# Designing a minibinder against a Pseudomonas sulfurtransferase

The target is a putative 3-mercaptopyruvate sulfurtransferase from Pseudomonas, possibly a single domain of it. The site spans several helices and their neighboring strands and loops.

Target sequence: MAIAQLISAAELEQLLDDKNRKIVVIDCRFALEDSAYGLASFQQGHIATAQFADLEQDLSGPVSKGVTGRHPLPDPATLSAKLQAWGVDDDSQIVLYDDGPGAFAARAWWLLAWLGKRSGVALLDGGLRAWREAGLGLTAEVKRVEPGNFIARPDNQLLISAAQLQHRLQDTIDAVGRPRPAALSW

The starting binder, 63 residues in three helices: MTDEEKEEFSLAAMQFLFSSDIDPKSEEFKKGYKALEKVVEKFEDPKRKKLLEFALKFIKTQM

Everything said here about structures and binding comes from computed predictions rather than measurement. Mutations are always in the binder, and the partners they touch belong to the target.

1. Problem: In helix 3, F54 rests against target P101, G102 and L123, while A55 grazes A106. Does F54G/A55R retain, exceed or fall short of the starting design's binding? Solution: It is predicted to fall short, with no reliable pose. Losing the ring or adding a bulky charge could be responsible.

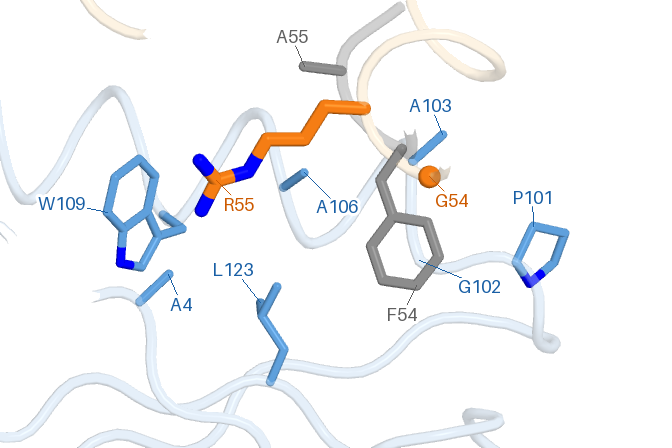
F54G/A55R near target P101, A106 and L123, with old side chains gray, new ones orange and target residues blue. These views use one predicted model apiece and draw its polar contacts as dashes; only those that persist from model to model count as bonds in the text.

2. Problem: We need a binder at least as good as the working design. Does A55V, enlarging the alanine beside target A106, clear that bar? Solution: Yes, the prediction puts it far ahead, and we keep it. The pose shifts and V55 meets target W109, probably filling a hydrophobic gap. Binder F9 and A13 also gain target L165.

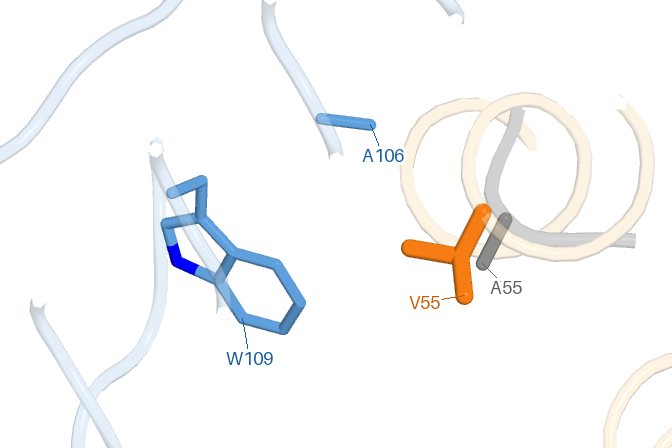
A55V beside target A106 and W109.

3. Problem: E8, in helix 1, forms a salt bridge with target R118. Does E8V weaken or strengthen the grip? Solution: It greatly weakens the modelled grip. The binder shifts and valine finds no lasting partner, suggesting that the charge pair helps position this helix.

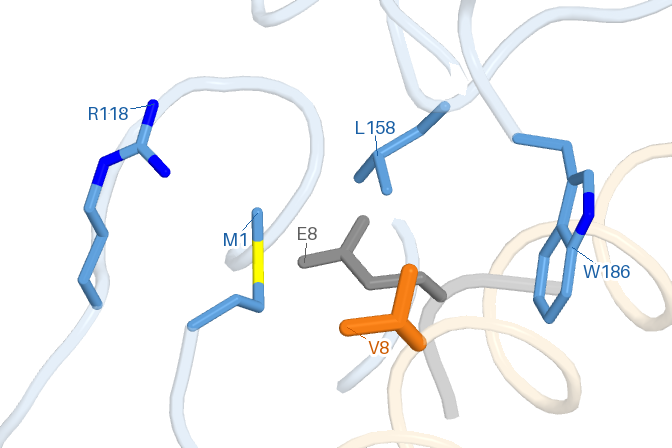
E8V with target R118, L158 and W186.

4. Problem: F9, in helix 1, lies against target L165, R168 and L169. Determine how F9W compares with the working design. Solution: Predicted binding falls far short, and no dependable pose emerges. The larger indole may not fit here.

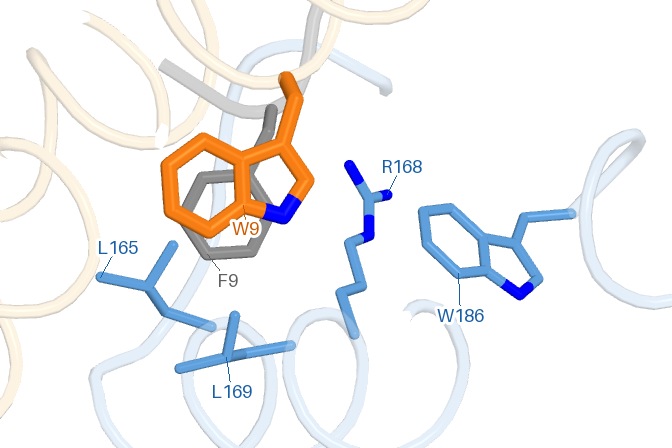
F9W among target L165, R168, L169 and W186.

5. Problem: E28, in helix 2, has no consistent target partner. Is E28K at least as good as the working design? Solution: Yes, it roughly matches it in the prediction, but is not carried forward. Lysine only brushes target Q166, so charge probably matters little at this fringe.

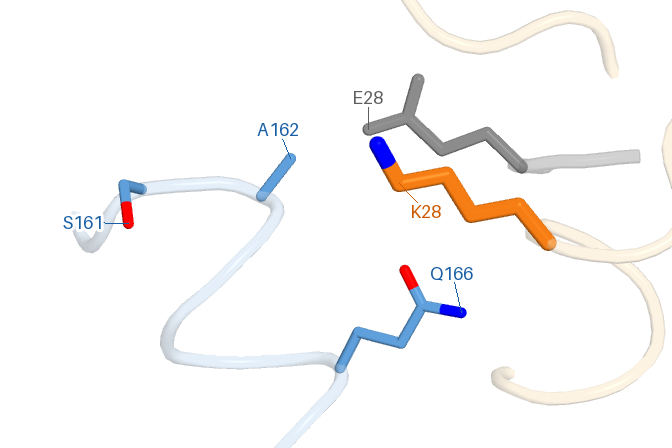
E28K near target S161, A162 and Q166.

6. Problem: In helix 3, L51 touches target A4 and Q5, and Q62 hydrogen-bonds to H71. Does L51E/Q62R loosen or tighten the hold? Solution: The computed hold is much looser, without a credible pose. Burying a carboxylate or disrupting the hydrogen bond could explain it, but this candidate cannot separate them.

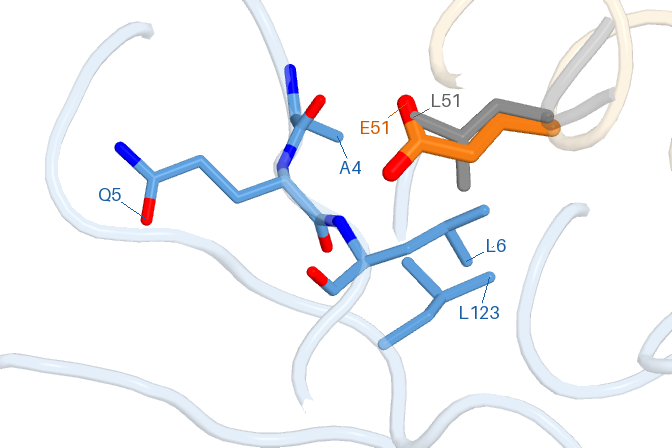
L51E, overlaid on the earlier pose, near target A4, Q5, L6 and L123.

7. Problem: Q15, in helix 1, contacts target W110, L158 and L159. F58, in helix 3, nestles among target L55, A103, F104 and R107. Does Q15L/F58Q retain, exceed or fall short of the working design's binding? Solution: It is predicted to fall far short and cannot be placed reliably. Lost aromatic packing is a plausible cause, though either mutation may contribute.

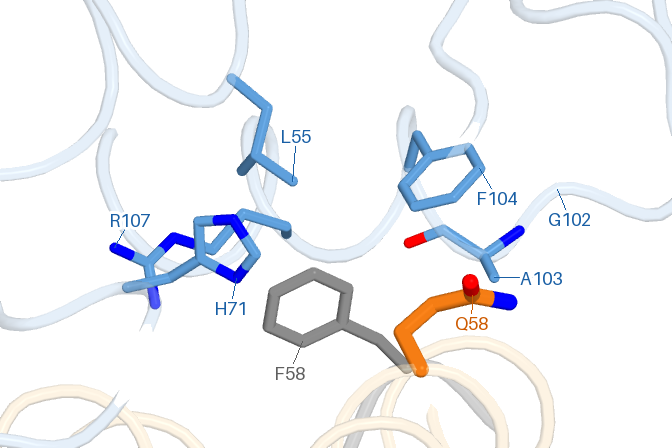
F58Q, overlaid on the earlier pose, among target L55, A103, F104 and R107.

8. Problem: A12, in helix 1, sits against target L158. Does A12M clear the bar set by the working design? Solution: No, predicted binding is weaker. Methionine reaches target R168 and binder F54 picks up L123, so the contacts do not readily explain the decline.

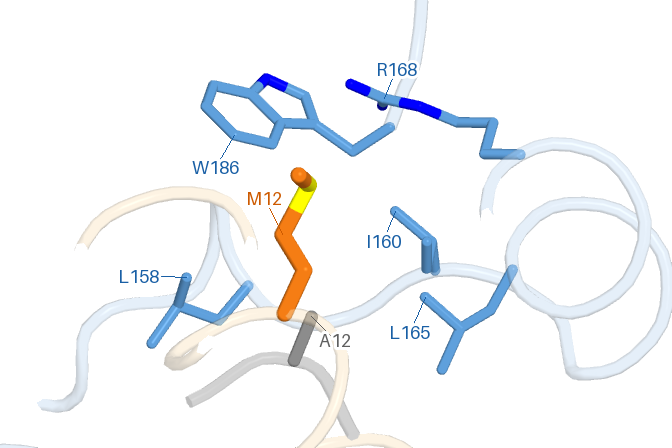
A12M with target L158, L165 and R168.

9. Problem: E7, in helix 1, leans on target I3. Would you expect E7F to weaken or strengthen the grip? Solution: It greatly strengthens the predicted grip and joins A55V in the working design. F7 packs against target W109, while binder V55 gains A106 and E28 gains A162. A ring likely suits this nonpolar surface better than a carboxylate.

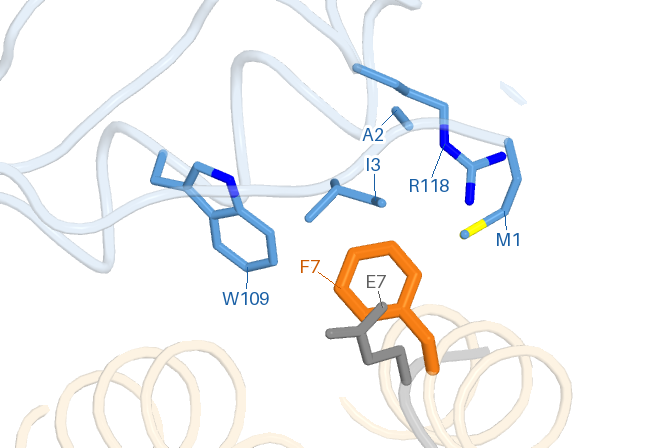
E7F near target I3, W109 and R118.

10. Problem: M14, in helix 1, rests on target W110. Determine where M14W stands against the working design. Solution: Its computed binding falls far short. Tryptophan contacts target A103, A106 and R107 instead, the pose moves, and binder F18 loses L73. The rigid bulk seems to displace the helix.

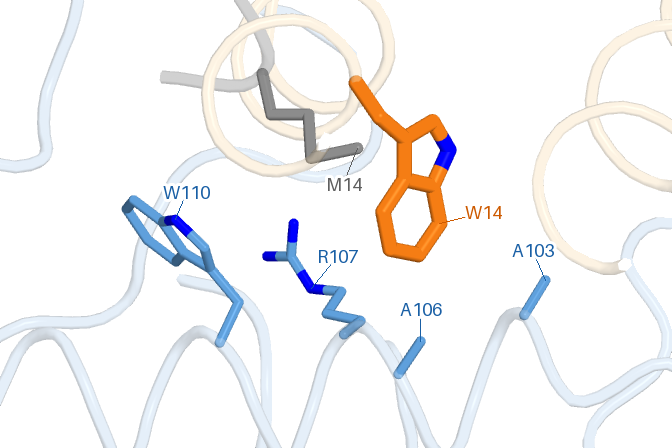
M14W with target A103, A106, R107 and W110.

11. Problem: F58 is surrounded by target L55, H71, A103, F104 and R107. Does F58E at least match the working design? Solution: No, it is predicted to be far worse. In a shifted pose, glutamate touches only target P101. Both candidates with a polar residue here fare badly, suggesting that this pocket prefers a large hydrophobic group.

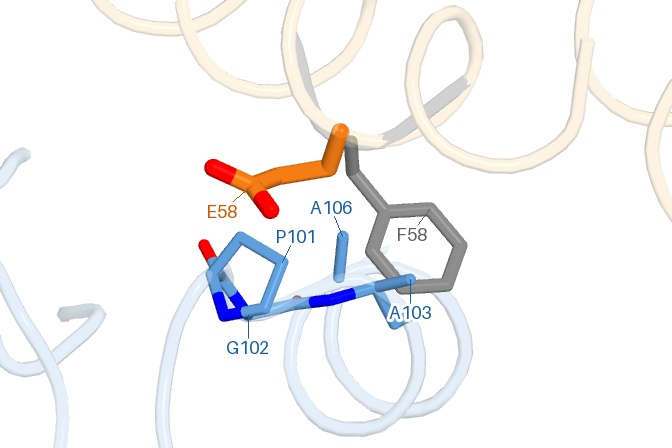
F58E near target P101, G102 and A103, with the old binder laid onto the new pose.

12. Problem: In helix 1, E4 touches target M1, and F16 lies along I160, S161, A162 and L165. Does E4R/F16Y loosen or tighten the hold? Solution: The modelled hold loosens greatly. Both positions keep their partners, but the binder shifts, losing the E8 salt bridge and packing by M14 and F18. The new arginine might disturb nearby charge pairing, though neither mutation is tested alone.

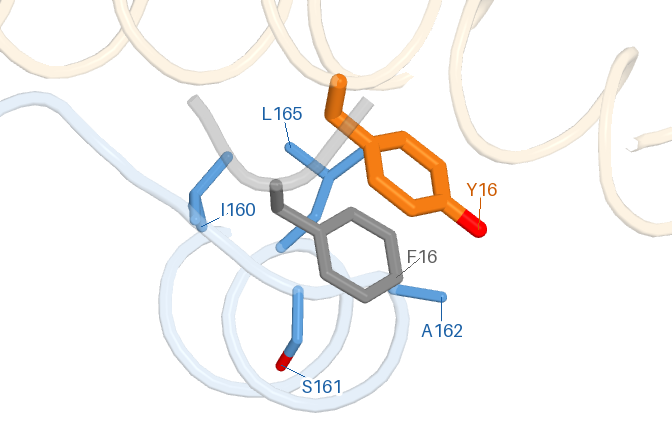
F16Y beside target I160, S161, A162 and L165.

13. Problem: K57, in helix 3, contacts target P101 and A103. Does K57F retain, exceed or fall short of the working design's binding? Solution: It falls short in the prediction. The ring keeps only A103, perhaps because it follows this surface less well than flexible lysine.

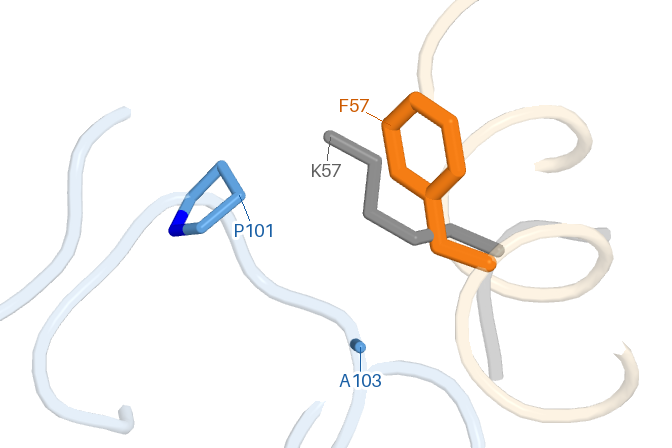
K57F beside target P101 and A103.

14. Problem: Q15 currently rests against target W110. Does Q15L alone clear the working design's bar? Solution: No, its expected binding is weaker. Leucine touches target W110, W114, L158 and L159, while binder F16 loses L165. The added packing brings no net benefit, and the contacts leave the reason unclear.

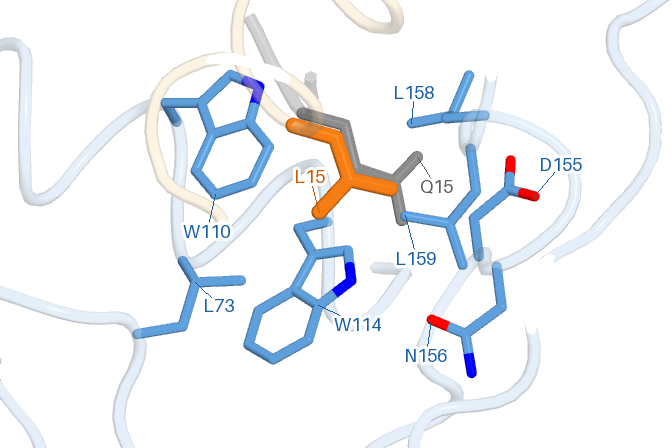
Q15L among target W110, W114, L158 and L159.

15. Problem: F9 contacts target L165, R168 and L169, while F16 covers I160, S161, A162 and L165. Does F9Y/F16Y weaken or strengthen the grip? Solution: It strengthens the predicted grip, and both mutations stay. Y9 lies against target L165 and W186, while Y16 makes no persistent contact. Tyrosine may fit position 9 where tryptophan does not, but neither mutation can take sole credit. Since F16Y also appears in candidate 12, its accompanying mutation seems to matter.

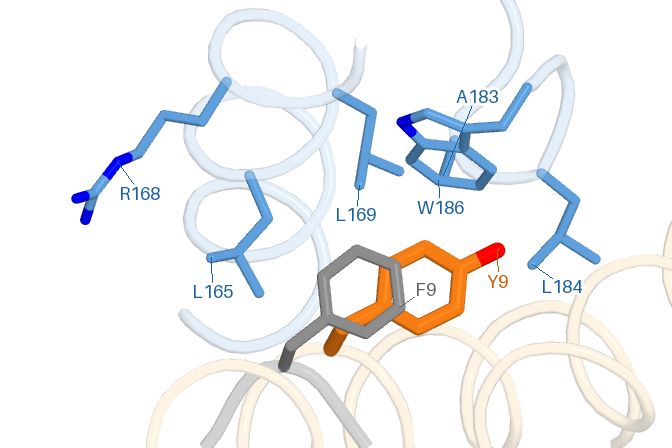
F9Y with target L165, R168, L169 and W186.

The best design overall is E7F/F9Y/F16Y/A55V, predicted to bind far better than the start, with a confidently modelled interface: MTDEEKFEYSLAAMQYLFSSDIDPKSEEFKKGYKALEKVVEKFEDPKRKKLLEFVLKFIKTQM

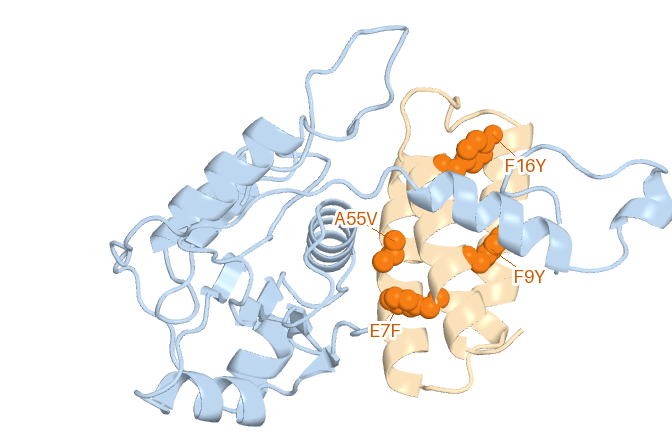
The final complex, with the target pale blue, the binder pale orange and the mutated side chains as orange spheres.

What does this target want? The predictions favor hydrophobic cover for target W109, supplied by an aromatic ring at binder position 7 and a compact valine at 55. They favor keeping binder F58 in its pocket, flexible M14 against target W110, and acidic E8 opposite target R118. Tyrosines at binder positions 9 and 16 are favored as a pair. Binder L51 and F54 add nonpolar packing and Q62 a hydrogen bond, though none is tested alone.

The predictions disfavor tryptophan at binder positions 9 and 14, a polar replacement for F58, and the greasier side chains tried in place of A12, Q15 and K57. Added hydrophobic surface appears to help only where it fits.